# Designing a nanobody against the phosphocarrier protein HPr

The target was the phosphocarrier protein HPr from a Chloroflexota bacterium.

Target sequence: MASIDLTVRNPSGLHARPAARFVQAAGRFSSKITVENLDREGSPSIDAKSILLVMTIGVGKGDRIRITALGDDAEPALEALREAVESGLGEPVGT

Starting nanobody, numbered sequentially along the chain: QVQLQESGGGLVQAGGSLRLSCAASGNIYRIKDSGWYRQAPGKEREFVASISRDGGTIYADSVKGRFTISRDNAKNTVYLQMNSLKPEDTAVYYCAVDARLRDDPGELYLYWGQGTQVTVSS

All structures and binding effects described here are model predictions, not experimental findings.

## 1. Asp33 to Thr

The nanobody's Asp33, in CDR1, hydrogen-bonded to target Ser50 and lay against target Leu53. With Thr there, predicted binding improved, and this design became the parent sequence. Thr33 kept those contacts and also reached target Leu52. A small polar residue with a methyl group probably suited this leucine-rich spot better than a charged carboxylate.

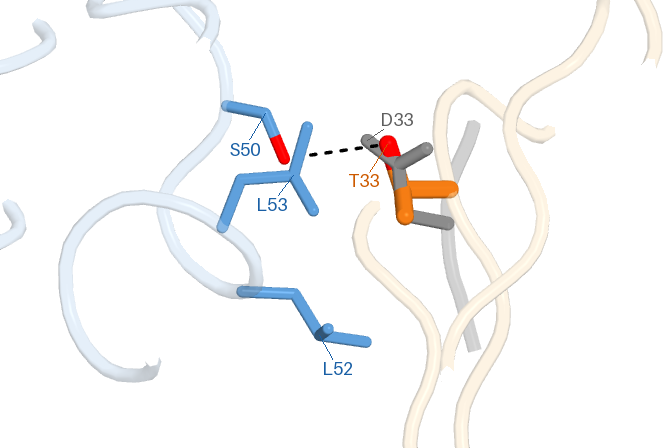
Asp33 to Thr beside target Ser50, Leu52 and Leu53, with the old side chain gray, the new one orange and target residues blue. Dashes in these pictures mark polar contacts in a single prediction; the text goes by what most predictions agree on, which may be fewer bonds.

## 2. Lys32 to Arg, Gly56 to Asn, Ile58 to Leu

Lys32 formed a salt bridge with target Asp47 and rested on target Lys49 and Ser50. In CDR2, Gly56 had no lasting contact, and Ile58 grazed target Ile46 and Leu53. The design scored above the parent sequence, so all three mutations were kept.

Arg32 preserved its predecessor's contacts and added a hydrogen bond to the target's Lys49 backbone. Leu58 met target Pro44, Asn56 stayed unengaged, and framework Tyr37 gained a hydrogen bond to target Thr56. Any of the new contacts could have helped.

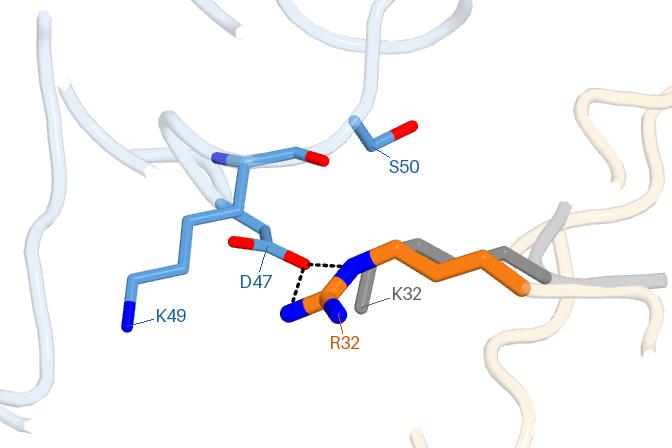
Lys32 to Arg with target Asp47, Lys49 and Ser50.

## 3. Thr33 to Met, Asp98 to Thr

Thr33 and CDR3's Asp98 both hydrogen-bonded to target Ser50, and Asp98 also bonded to the backbone of target Ile51 and Leu52. By the model, this design was far less likely to bind, and it was dropped. No reliable complex emerged. Met lacks a hydroxyl and Thr lacks a carboxylate, so either mutation could have disrupted this polar network.

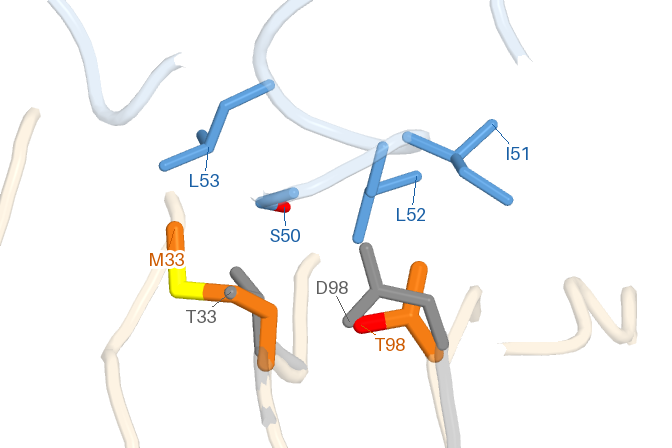
Thr33 to Met and Asp98 to Thr, overlaid on the parent pose, with target Ser50, Ile51, Leu52 and Leu53.

## 4. Arg32 to Lys, Thr33 to Ser

Arg32 engaged target Asp47, Lys49 and Ser50, while Thr33 covered target Ser50, Leu52 and Leu53. Predicted binding fell sharply, and the parent sequence stood. Lys32 now only skimmed target Lys49, and Ser33 target Leu52; the Tyr37 bond to target Thr56 also disappeared. Since Lys32 had been tolerated in design 1, the missing threonine methyl was a plausible cause, though not an isolated one.

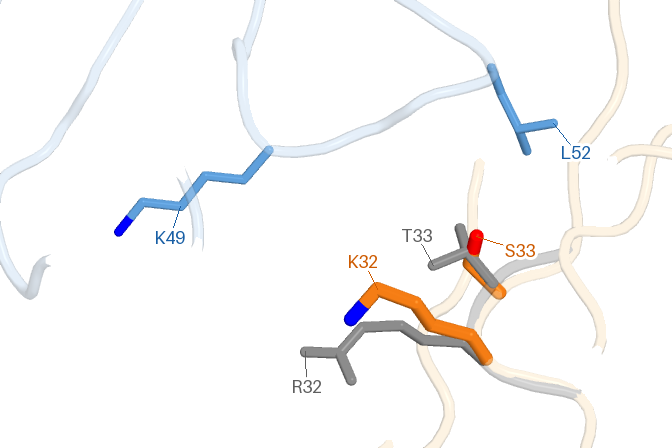
Arg32 to Lys and Thr33 to Ser near target Lys49 and Leu52, with the parent overlaid on the new pose.

## 5. Ser50 to Met, Ala96 to Gly, Leu110 to Met

The nanobody's own Ser50, in CDR2, brushed target Leu53. In CDR3, Ala96 touched target Leu52, and Leu110 nestled against target Ile51, Leu52 and Met55. The combination was computed to be highly unfavorable and was discarded. The model could not place it with confidence, leaving crowding at position 50 and poorer hydrophobic packing at 96 or 110 as possibilities.

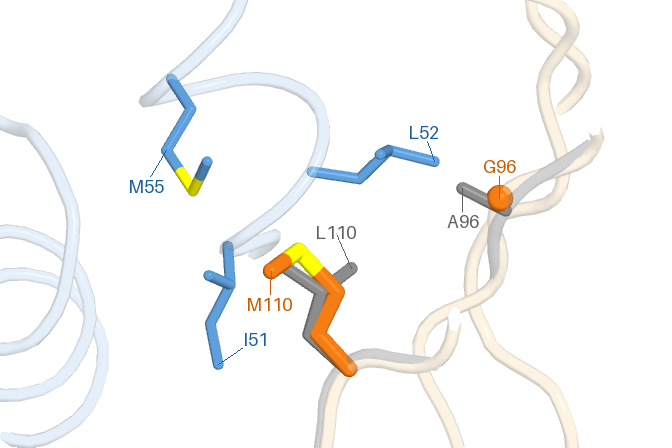
Leu110 to Met and Ala96 to Gly, overlaid on the parent pose, with target Ile51, Leu52 and Met55.

## 6. Leu108 to Gln

Leu108, in CDR3, leaned on target Ile51. The Gln design scored below the parent sequence and was not kept. Gln108 still touched Ile51, but Tyr37 lost its bond to target Thr56 and Ala96 lost contact with target Leu52. In this setting, the polar amide apparently gained nothing to offset the lost hydrophobic character.

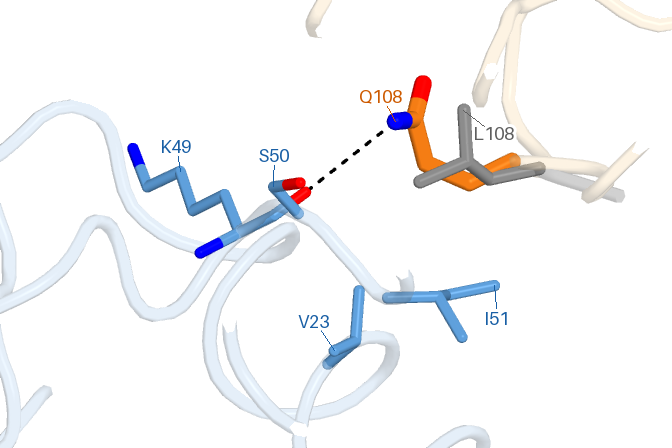
Leu108 to Gln with target Val23, Lys49, Ser50 and Ile51.

## 7. Arg32 to Ile, Asp98 to Thr

Arg32 paired with target Asp47, and Asp98 held target Ser50 and the neighboring backbone. Replacing both greatly reduced predicted binding, so the parent sequence stayed. No dependable pose was found. Thr98 was shared with design 3, which cast suspicion on it, although Ile32 also could not form a salt bridge.

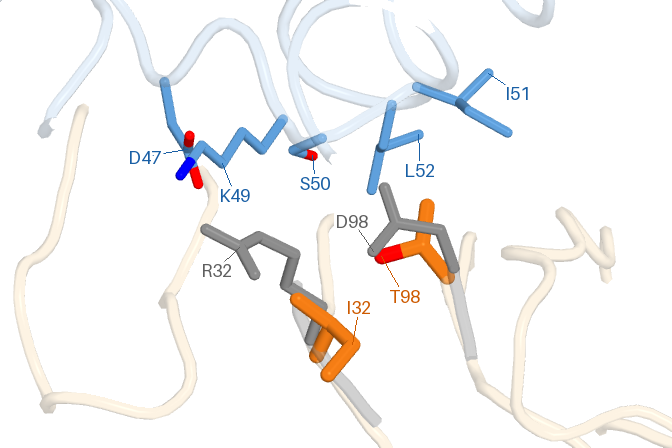
Arg32 to Ile and Asp98 to Thr, overlaid on the parent pose, with target Asp47 and Lys49 through Leu52.

## 8. Ser34 to Asn, Glu107 to Met, Leu108 to Val

Ser34 lightly touched target Leu52, Glu107 grazed target Gln24, and Leu108 contacted target Ile51. The model rated this design less likely to bind, and it was set aside. Met107 settled against Gln24, while Asn34 and Val108 kept the old contacts. As in design 6, Tyr37's bond to target Thr56 and Ala96's contact with target Leu52 vanished, suggesting a small shift across the interface.

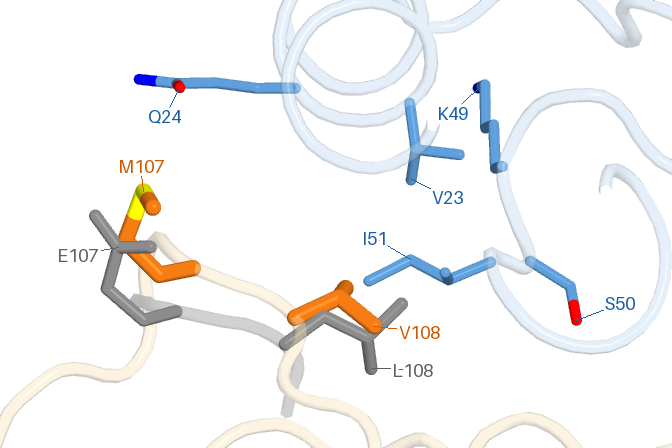
Glu107 to Met and Leu108 to Val with target Val23, Gln24, Lys49, Ser50 and Ile51.

## 9. Ser50 to Ala, Ala96 to Leu

Nanobody Ser50 sat at the edge of target Leu53, and Ala96 lay against target Leu52. The pair was computed to be favorable and entered the parent sequence. Ala50 brushed both leucines, and Leu96 maintained the Leu52 contact. Tyr37 lost its interactions with target Leu52 and Thr56, so these were evidently dispensable. A more hydrophobic surface facing the leucines may have compensated.

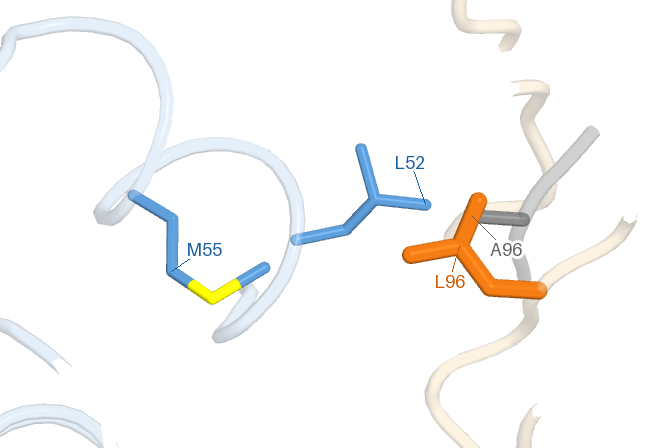
Ala96 to Leu with target Leu52 and Met55.

## 10. Gly35 to Ile

Gly35, in CDR1, made only glancing contact with target Leu52. With Ile, the design scored far below the parent sequence and was abandoned. The model gave no trustworthy complex. There was probably no room for a branched side chain here, or the nanobody's fold depended on glycine.

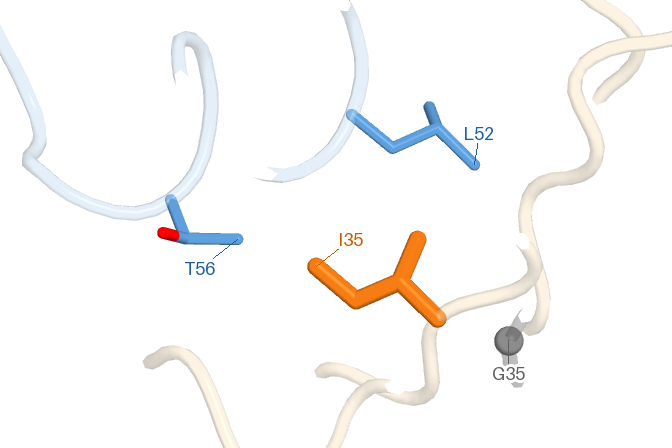
Gly35 to Ile with target Leu52 and Thr56.

## 11. Arg100 to Tyr, Leu108 to Gln

Arg100, in CDR3, had no steady partner. Leu108 touched target Ile51 and by now made a backbone hydrogen bond with target Gln24. Predicted binding improved, and both mutations were carried forward.

Tyr100 grazed target Lys49. Gln108 stayed against Ile51 and hydrogen-bonded to the backbone of target Lys49 and Ile51, bonds absent in design 6. Its value therefore seemed to depend on context, whether Tyr100 or the mutations from design 9. Removing a positive charge near Lys49 may also have helped.

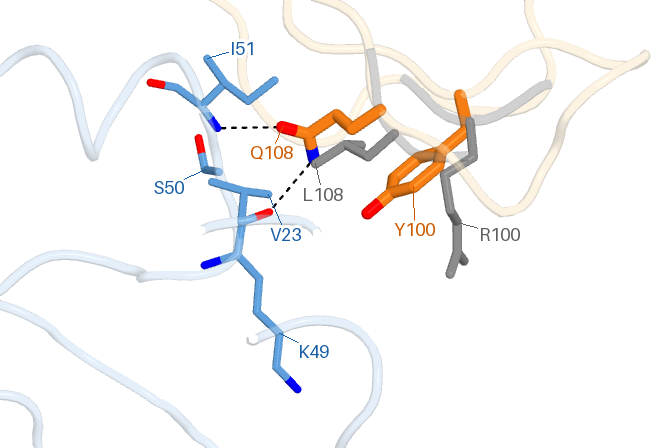
Leu108 to Gln and Arg100 to Tyr with target Val23, Lys49, Ser50 and Ile51.

## 12. Leu58 to Val, Leu96 to Ile

Leu58 rested on target Pro44, and Leu96 on target Leu52. These conservative mutations left the design much less likely to bind, by the model, and neither was retained. Val58 lost Pro44 and only skimmed target Leu53, whereas Ile96 still met Leu52. Shorter reach at 58 or altered branching at 96 may have mattered, but the contacts did not explain so large a drop.

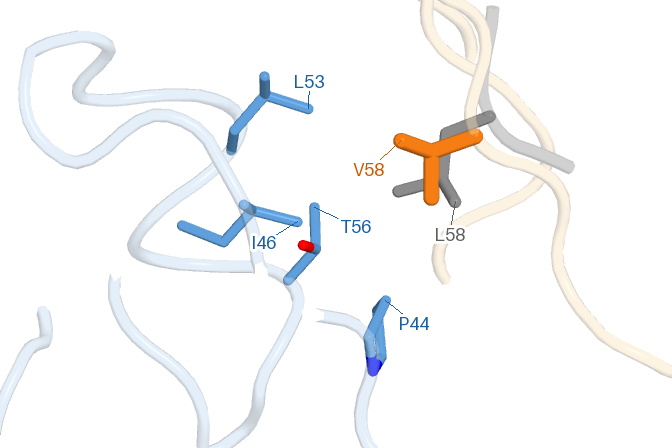
Leu58 to Val with target Pro44, Ile46, Leu53 and Thr56.

## 13. Asp98 to His

Asp98 hydrogen-bonded to target Ser50 and the backbone of target Ile51 and Leu52. His was computed to be strongly unfavorable, leaving the parent sequence in place. No convincing pose resulted. Backbone NH groups at the start of a helix welcome a compact carboxylate, which probably neither His nor the earlier Thr could imitate.

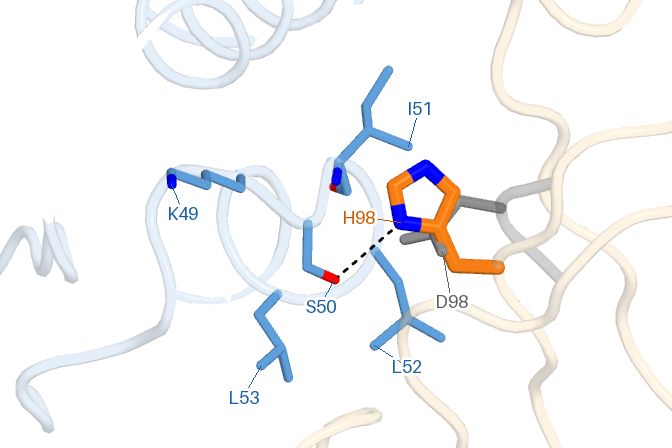
Asp98 to His with target Lys49 through Leu53.

## 14. Arg32 to Asp, Tyr109 to Leu

Arg32 formed the salt bridge to target Asp47, while Tyr109 brushed target Ile51. Predicted binding was reduced, and the mutations were dropped. Neither new residue held a steady contact, and Asp98 lost its bond to the target's Ile51 backbone while moving against target Leu52. Repulsion between Asp32 and target Asp47 was a likely contributor.

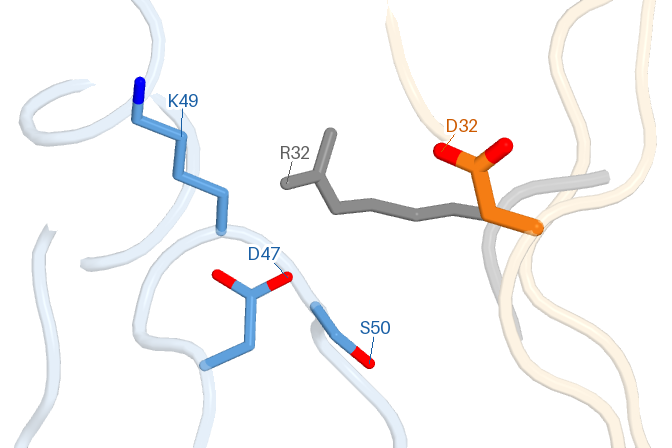
Arg32 to Asp with target Asp47, Lys49 and Ser50.

## 15. Arg32 to Tyr, Ser34 to Tyr

Arg32 spanned target Asp47, Lys49 and Ser50, and Ser34 lay just within reach of target Leu52. The design scored about level with the parent sequence, which was retained. Tyr32 hydrogen-bonded to Asp47 and lay against the same residues as Arg. Tyr34 remained peripheral, and Tyr37 picked up target Met55. A large neutral hydrogen-bond donor could apparently stand in for the salt bridge here.

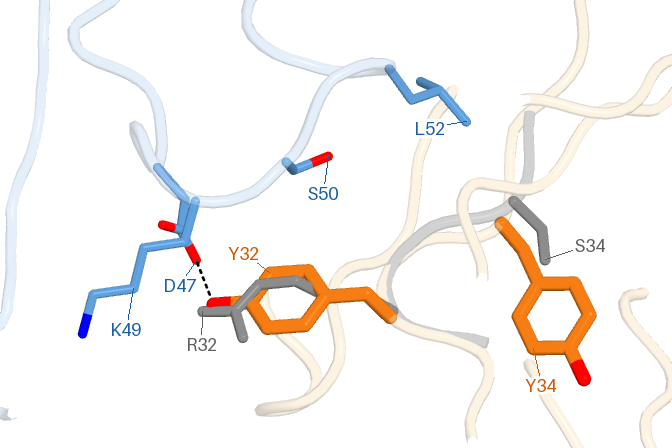
Arg32 to Tyr and Ser34 to Tyr with target Asp47, Lys49, Ser50 and Leu52.

## 16. Ser34 to Leu, Ala50 to Ile

Ser34 grazed target Leu52, and Ala50 grazed target Leu52 and Leu53. This design scored far below the parent sequence and was not adopted. Leu34 remained marginal, while Ile50 pressed against both leucines and target Thr56, so added contact brought no net benefit. Because position 34 had accepted bulky Tyr, crowding at 50 seemed the likelier cause, consistent with design 5.

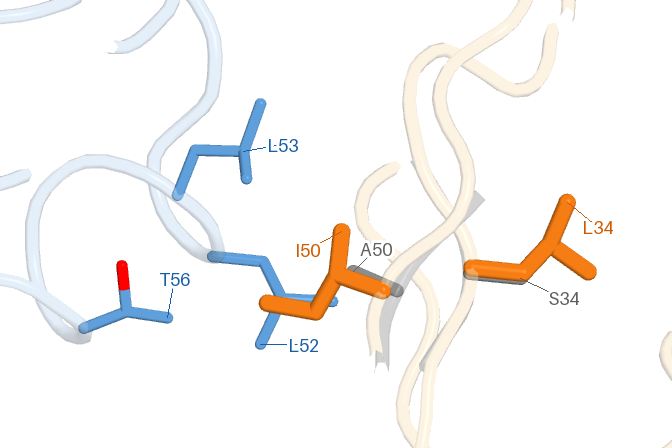
Ala50 to Ile and Ser34 to Leu with target Leu52, Leu53 and Thr56.

## What the predictions favor

Design 11 was the best overall, with a confidently modelled interface and far better predicted binding than the starting nanobody.

Its sequence: QVQLQESGGGLVQAGGSLRLSCAASGNIYRIRTSGWYRQAPGKEREFVAAISRDGNTLYADSVKGRFTISRDNAKNTVYLQMNSLKPEDTAVYYCLVDAYLRDDPGEQYLYWGQGTQVTVSS

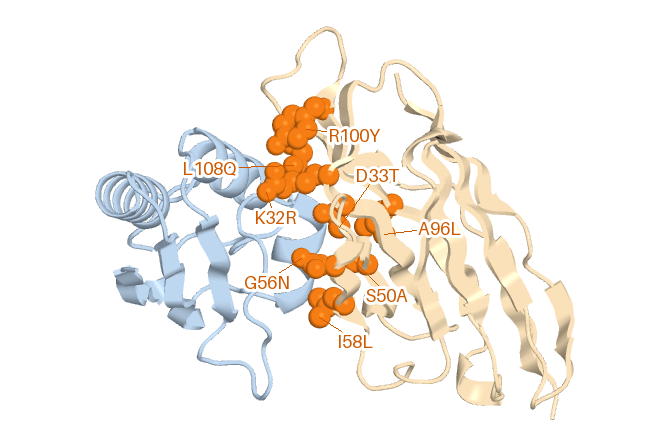
The final complex, with the target pale blue, the nanobody pale orange and side chains that differ from the start as orange spheres.

The predictions favored a polar grip around target Ser50: Asp at nanobody position 98 to accept hydrogen bonds, and Thr at 33 to combine a hydroxyl with leucine packing. Position 32 suited a large donor facing target Asp47, preferably Arg or perhaps Tyr. Gln108 added backbone bonds, but was favored only alongside Tyr100, Ala50 and Leu96.

Hydrophobic side chains carried the rest. Leu96 and Leu110 covered the target's Ile51, Leu52 and Met55 patch, Leu58 reached target Pro44, and framework Phe47 met target Thr56.

The predictions argued against replacing Asp98 or adding bulk at Gly35. With less certainty, since these mutations came in combinations, they also disfavored large residues at nanobody position 50, an acid at 32, Ser or Met at 33, and Val58 paired with Ile96.